Student: What is the starting design, and how does it sit?

Tutor: It is a 63-residue minibinder against CysO-cysteine peptidase from Planctomycetia. Every structure and outcome here comes from computation, not from measurement.

Student: Here is the target: MGTPSYRPEGFAAPLEIPADVVEAMVAHCQREAPLECCGLLGGEPPRVSSFHPLRNAAASPTRYDADPRDLIAAVVDLRRRGAEILAIYHSHPRWAAVPSATDLRENHYGAVPRIIVSLLTEPPDVRVWRLEPESYEELAWSVVQPAGTALHDPHRAE

And the starting binder: MENKFKKLARKVRDFKILLNLYLKVQKRMKEEGPDDKEKYKTYKEQIEPVYDLLILYFRDLVI

Folding the sequences together gives this model.
């Protein structure tokens, strides 16, 4: 019983992230290392359907500040699609996938689920959190298959 | 009937995100803009699209 007891027991639907989106998000974080990277995931709750990397205007290995133009463009795109912000992600190139004091203090995204991608380990660790001003709670999430692309065999499952 | 309050809450959440972005850029413009004409222009160009988006979200909340 080492797993936190606040992982969902069906209280809220777990965020569902397609495998190719997880891979794209992790790859973005790896490309930007040793700087923090950030972005957002969009879709219709609970299912992610789009990936929106954002430039880190802080250009820092220990904090991030999403570029305002990139954030605006992502939100405009989501609105056009009839989709919503489902998660904000950022990376910890050299720290665990646990919110830092800076992450809590500088959270401008309210209760939007926060994905933290840690590059401290291989494979990278991906954890999802709800941030509060002085605390955080881990949220459940799952990897799902892209629609119609990898049903039984990655390329030939027909 | 069932989920209109949840949908409203998410719209309010997203409106607050955009408002926070607006205030952040406005603060940068006030603090850094007077001493740097290029930064002022950049921040002003950022703030206008955020304002337009805020108006759209506000309409969603009241209509």
């Amino acid at each position: 019983m080492g797993t936190p007891s606040y992982r969902p027991e069906g209280f809220a639907a777990p965020l569902e992230i397609p495998a190719d989106v997880v891979e794209a998000m992790v790859a973005h974080c790896q490309r930007e290392a040793p700087l923090e990277c950030c972005g957002l995931l969009g879709g219709e709750p609970p299912r992610v359907s789009s990936f929106h990397p954002l430039r880190n205007a802080a250009a820092s290995p220990t904090r991030y500040d999403a570029d305002p133009r990139d954030l605006i463009a992502a939100v405009v795109d989501l609105r056009r699609r009839g989709a919503e912000i489902l998660a904000i992600y950022h990376s910890h190139p050299r720290w665990a996938a646990v919110p830092s004091a800076t992450d809590l203090r500088e959270n401008h995204y309210g209760a939007v689920p926060r994905i933290i991608v840690s590059l401290l380990t291989e494979p990278p660790d991906v954890r999802v959190w709800r941030l509060e001003p002085e605390s955080y709670e881990e949220l459940a999430w799952s990897v799902v298959q892209p629609a119609g692309t990898a049903l039984h065999d990655p390329h030939r499952a027909e | 009937m069932e989920n209109k309050f949840k949908k409203l809450a998410r719209k309010v959440r997203d409106f607050k995100i955009l408002l926070n972005l607006y205030l952040k850029v406005q603060k940068r413009m006030k603090e850094e803009g007077p001493d740097d004409k290029e930064k002022y222009k950049t921040y002003k160009e950022q703030i206008e699209p955020v304002y337009d988006l805020l108006i759209l979200y506000f309409r969603d909340l009241v209509i």

Tutor: Two binder helices lie against the target. L18, L21 and V25 on the first, with P49, V50, L53 and Y57 on the second, cover a nonpolar patch on a target helix: P68, L71, I72, V75 and V76. Around it, the binder forms salt bridges to the target's D65, R69, R79 and E84. Each variant mutates the best design so far, the incumbent.

Student: Binder D60 forms a salt bridge with target R79. Is D60Y predicted to bind more weakly than the incumbent, or more strongly?

Tutor: Far more weakly, by prediction, with no reliable placement on the target. Tyrosine lacks the negative charge and adds bulk, which suggests that this charge pair matters.

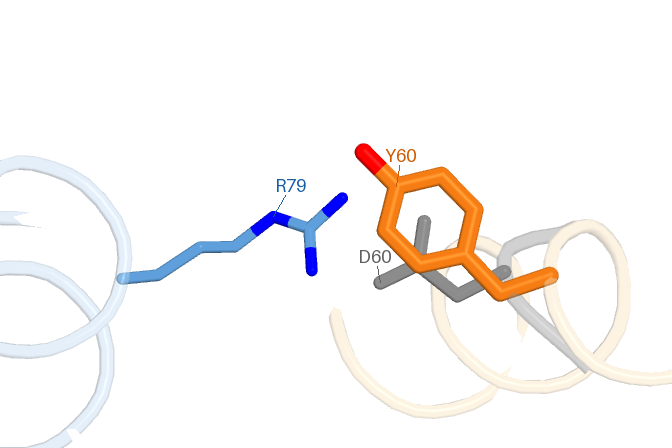
D60Y overlaid on the incumbent's pose near R79, with the old side chain gray, the new one orange and target residues blue. Dashes in these pictures mark polar contacts in a single prediction; the discussion ignores those that don't recur across predictions.

Student: Binder R10 pairs with target E84, R13 touches V112 and hydrogen-bonds to the I85 backbone, I17 rests on Y109, and D60 pairs with R79. Is R10H/R13K/I17T/D60T predicted to make the binder stickier?

Tutor: No, it is expected to be much less sticky, and its position becomes uncertain. Two salt bridges and a nonpolar contact are at risk together, so no single mutation can take the blame.

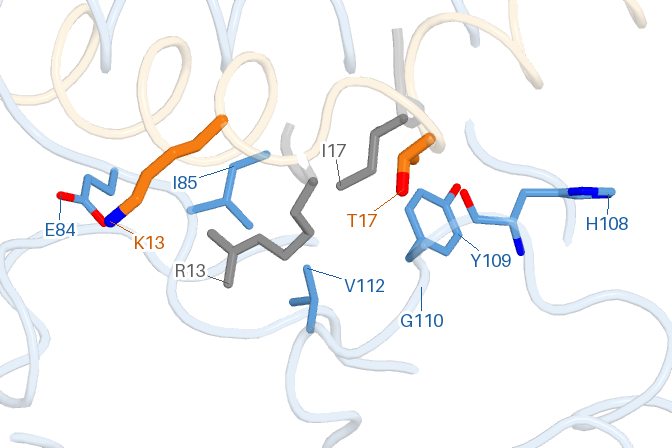
R13K and I17T overlaid on the incumbent's pose near target I85, Y109 and V112.

Student: Binder D14 only grazes target I85. Quick question: does D14W improve predicted binding?

Tutor: No, predicted binding is far worse, and no dependable pose emerges. Tryptophan may be too large for the space beside I85.

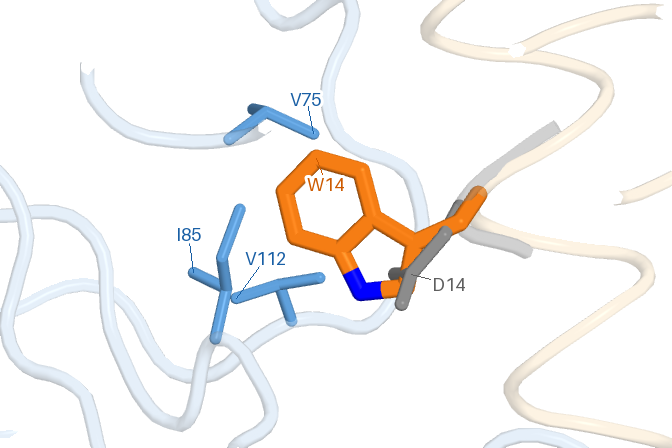
D14W with target V75, I85 and V112.

Student: Binder R13 and D14 lie by target I85, L21 sits on P68, L71 and I72, and R28 pairs with D65. With R13L/D14E/L21V/R28M, would the modelled complex be more or less stable?

Tutor: Much less stable in the prediction, with no convincing arrangement. Leucine and methionine cannot make the arginines' polar bonds, and valine shortens a central side chain. Any of these could contribute.

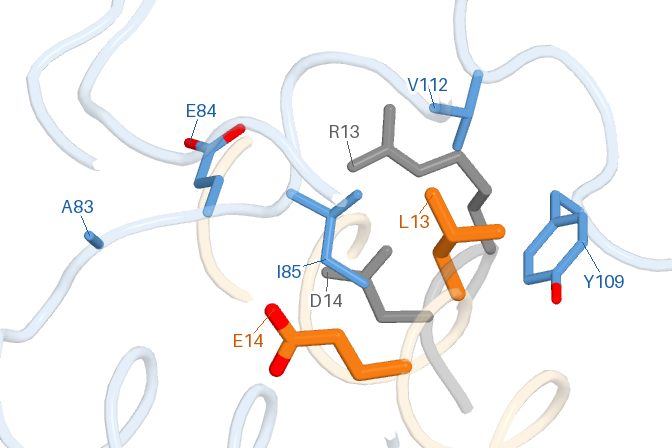
R13L and D14E near target E84, I85 and V112.

Student: Binder K24 forms a salt bridge with target D65. Is K24R predicted to be a gain-of-affinity mutation?

Tutor: Yes, predicted affinity improves. Arginine keeps the bridge and also leans on target H108, which gains a hydrogen bond from binder N20. Its longer reach and flat, charged tip probably let it serve both neighbors. This becomes the incumbent.

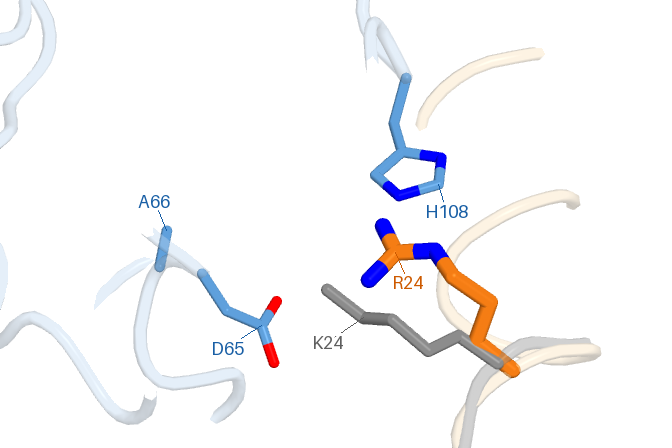
K24R with target D65, A66 and H108.

Student: Binder E2 has no lasting contact, R10 pairs with target E84, R24 with D65, and L56 lies against R79. Is E2R/R10E/R24E/L56F expected to bind more weakly or more strongly?

Tutor: Far more weakly, as modelled, with no trustworthy pose. Both new glutamates would face acidic target residues, plausibly turning attraction into repulsion.

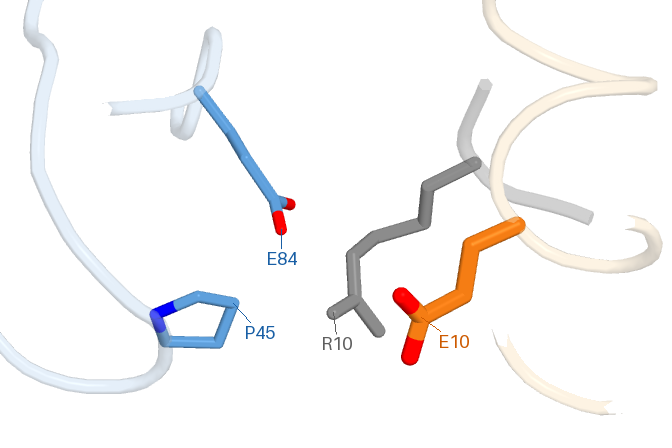
R10E overlaid on the incumbent's pose near target P45 and E84.

Student: Binder L18 touches target V75, R24 and R28 pair with D65, and D60 with R79. Is L18R/R24I/R28V/D60R expected to be stickier?

Tutor: No, it is predicted to be far less sticky, and it cannot be placed reliably. D65 would lose both partners, while positive charges would arrive beside nonpolar V75 and positive R79. All are plausible costs.

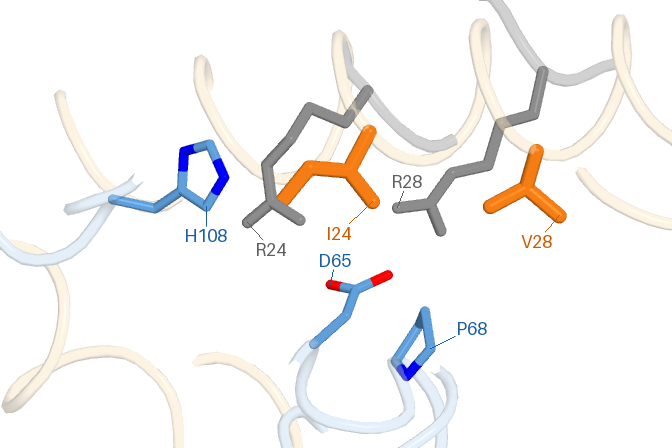
R24I and R28V overlaid on the incumbent's pose near target D65, P68 and H108.

Student: Binder M1 makes no regular contact, K6 brushes target G10, L18 touches V75, and L21 covers P68, L71 and I72. Is M1P/K6Y/L18I/L21F predicted to bind better?

Tutor: No, modelled binding is far worse. The tyrosine reaches the target's Y6 and P8, and I18 keeps V75, but F21 retains only L71. Binder P49 also loses I72, L53 loses V76, and N20 loses its bond to H108. The larger ring may disturb the central fit, though it is not tested alone.

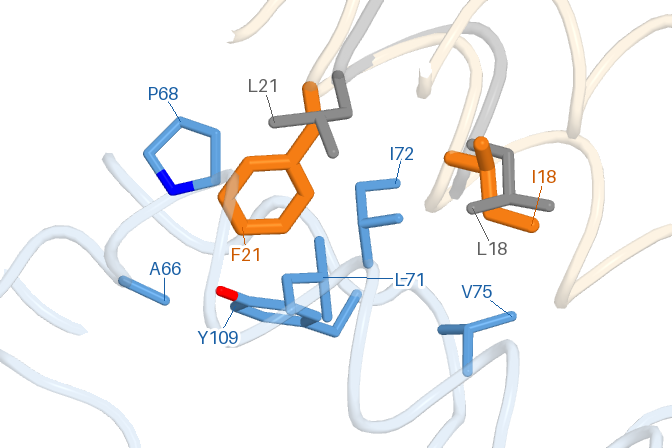
L21F and L18I with target P68, L71, I72 and V75.

Student: Binder R13 touches target V112 and hydrogen-bonds to the I85 backbone. Would R13Q make the modelled complex more or less stable?

Tutor: Less stable, as computed. Glutamine keeps V112 but loses the hydrogen bond, probably because it is shorter. New packing by binder R10 on E84 and D14 on I85 apparently does not compensate.

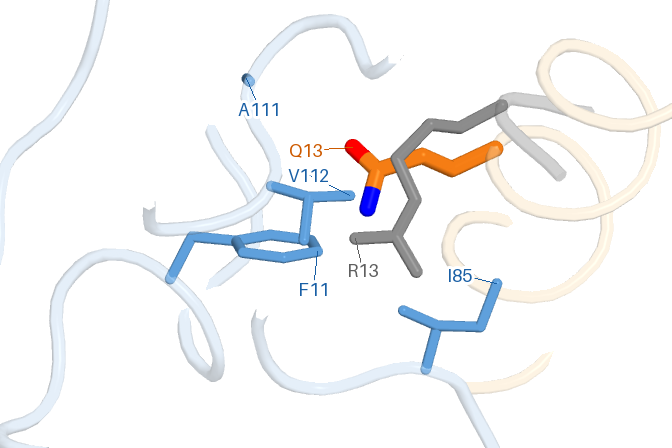
R13Q with target F11, I85, A111 and V112.

Student: Binder K6 brushes target G10, N20 hydrogen-bonds to H108, Y22 has no persistent contact, and P49 touches I72. Does K6A/N20H/Y22R/P49K gain computed affinity?

Tutor: Yes, expected affinity rises, making this the incumbent. H20 both bonds to and packs against H108, K49 keeps I72, and A6 and R22 make little or no contact. Binder R10 and R24 gain hydrogen bonds to the backbone of target E9 and A66, although some packing goes, including L18 on V75. The new bonds may help, as may removing a helix-straining proline, but the credit is shared.

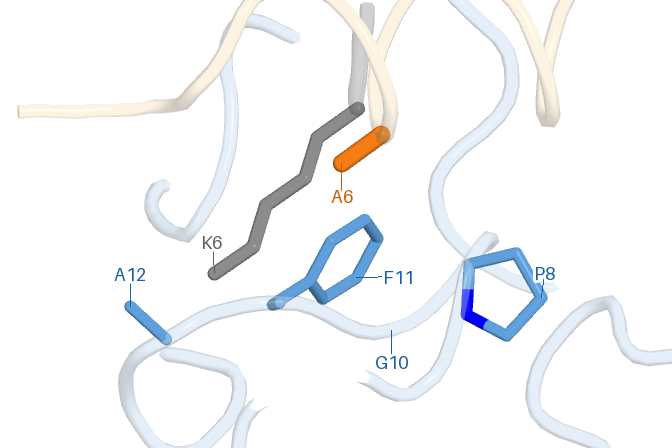
K6A with target P8, G10, F11 and A12.

Student: Binder A9 touches target P8 and E9, R13 holds I85 and V112, L21 covers the central patch, and K49 touches I72. Is A9Y/R13T/L21F/K49V predicted to bind more weakly or more strongly?

Tutor: Far more weakly, as computed, with no well-defined pose. L21F again appears in a poor variant, and threonine is probably too short to reach I85, but their effects cannot be separated.

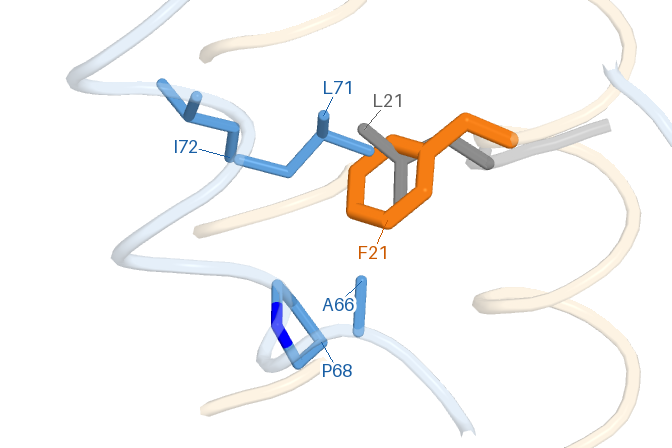
L21F with target A66, P68, L71 and I72.

Student: Binder V50 rests on target I72. Is V50F expected to be stickier?

Tutor: No, it is predicted to be about the same. The ring reaches P68 as well as I72, but binder L21 loses both and touches Y109 instead. It seems to trade contacts with its neighbor, and the incumbent stays.

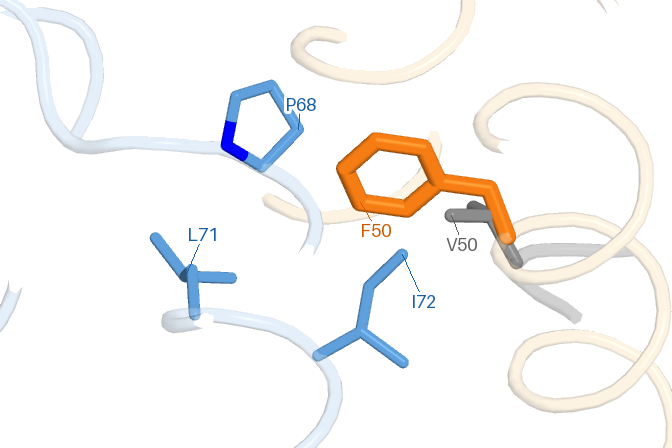
V50F with target P68, L71 and I72.

Student: Binder E2 is now near the like-charged target E84, A9 touches P8 and E9, D14 grazes I85 and V112, and R28 holds D65 and P68. Does E2S/A9F/D14E/R28Y improve modelled binding?

Tutor: No, predicted binding stays about level, so these are not kept. S2 and F9 make no lasting contact. E14 packs on I85 and bonds to its backbone, but approaches negative E84. Y28 keeps P68 and swaps the D65 salt bridge for a hydrogen bond. Gains and losses may cancel.

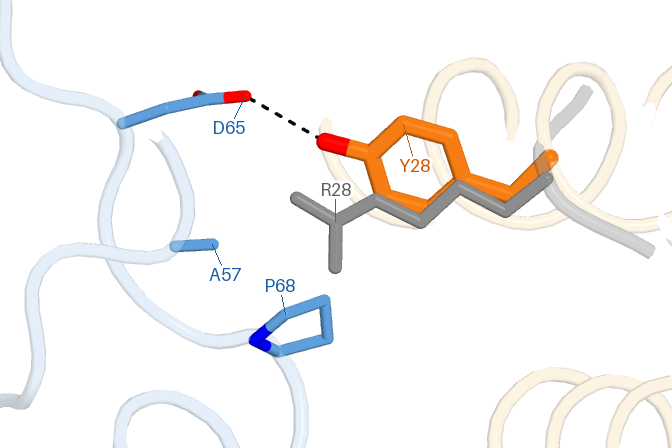
R28Y with target A57, D65 and P68.

Student: Binder K11 is near the like-charged target R79, L56 lies against it, and D60 pairs with it, while R28 holds D65 and P68. Would K11E/R28K/L56E/D60R make the computed complex more or less stable?

Tutor: Less stable, in the prediction. E56 forms a bridge to R79, but R60 puts a positive charge beside it. E11 has no regular contact, K28 loses D65 and only skims P68, and binder Y57 loses V75. The new bridge apparently cannot cover these costs.

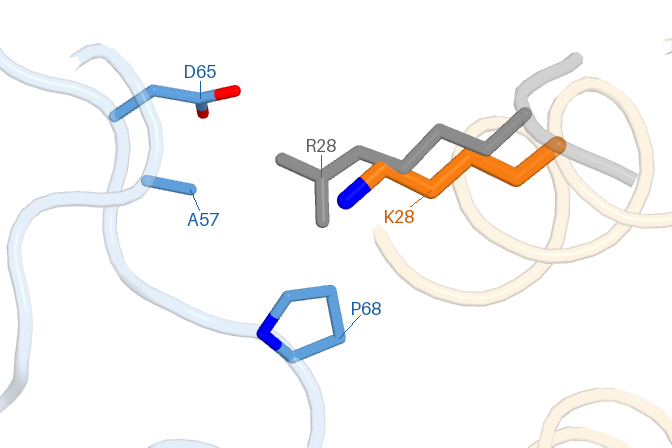
R28K with target A57, D65 and P68.

Student: Binder A9 touches target P8 and E9, R13 holds I85 and V112, D14 grazes both, and I47 makes no steady contact. Is A9F/R13Q/D14E/I47L expected to gain affinity?

Tutor: Yes, predicted affinity improves, and this becomes the incumbent. F9 packs on target F11 and A111. Q13 touches A111 and V112 and bonds to the A111 backbone, while E14 takes over bonding to the I85 backbone. L47 stays out of contact, and H20 loses its hydrogen bond to H108. R13Q hurts alone, and A9F with D14E brings no net gain in the earlier combination, so they may depend on each other.

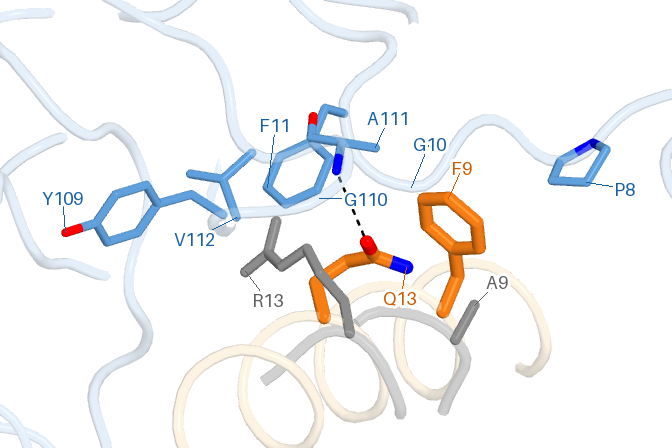
R13Q and A9F with target F11, A111 and V112.

Student: Binder A6 brushes target G10, R10 pairs with E84 and touches G10, F11 and P45, E14 bonds to I85, and L56 lies against R79. Is A6V/R10H/E14D/L56D expected to bind more weakly or more strongly?

Tutor: More weakly, by prediction. V6 gains packing, H10 bonds to the I85 backbone, and binder K11 pairs with E84. However, position 10 loses its salt bridge, the shorter D14 loses its backbone bond, and D56 touches R79 without a bridge. Those losses may dominate, though the contacts do not settle it.

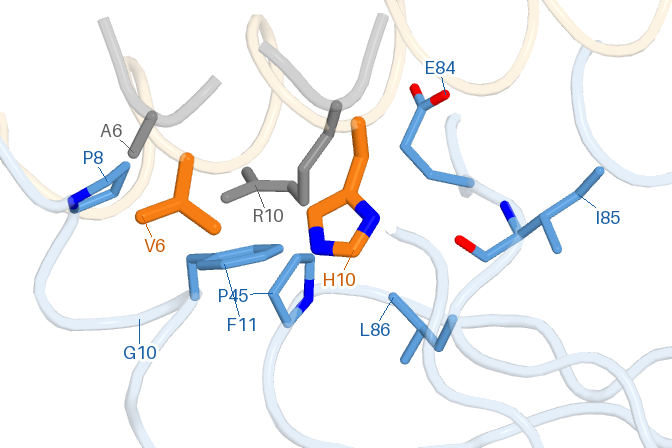
R10H and A6V with target P8, F11, P45, E84 and I85.

Student: Which design is best overall?

Tutor: The incumbent, carrying K6A/A9F/R13Q/D14E/N20H/Y22R/K24R/I47L/P49K. It is predicted to bind far better than the start, with a confidently modelled interface.

Its sequence is: MENKFAKLFRKVQEFKILLHLRLRVQKRMKEEGPDDKEKYKTYKEQLEKVYDLLILYFRDLVI

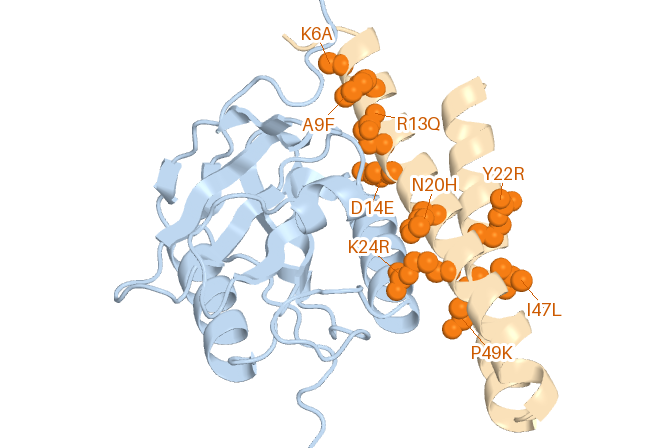
The final complex, with the target pale blue, the binder pale orange and side chains that differ from the start as orange spheres.

Student: What does this target want from a binder?

Tutor: The predictions favor nonpolar side chains over the target's P68, L71, I72, V75 and V76, supplied by binder L18, L21, V25, V50, L53 and Y57, with I17 on target Y109. Around them they favor complementary charges: binder R10 for E84, R24 and R28 for D65, and D60 for R79.

At the edge, they favor binder F9, Q13 and E14 as a set, giving a ring against target F11 and hydrogen bonds to the A111 and I85 backbones. Binder H20 adds packing on H108.

They disfavor tryptophan at binder position 14, glutamine at 13 on its own, and tyrosine at 60. Reversing the paired charges or replacing L21 also looks costly, although that evidence comes only from combined mutations.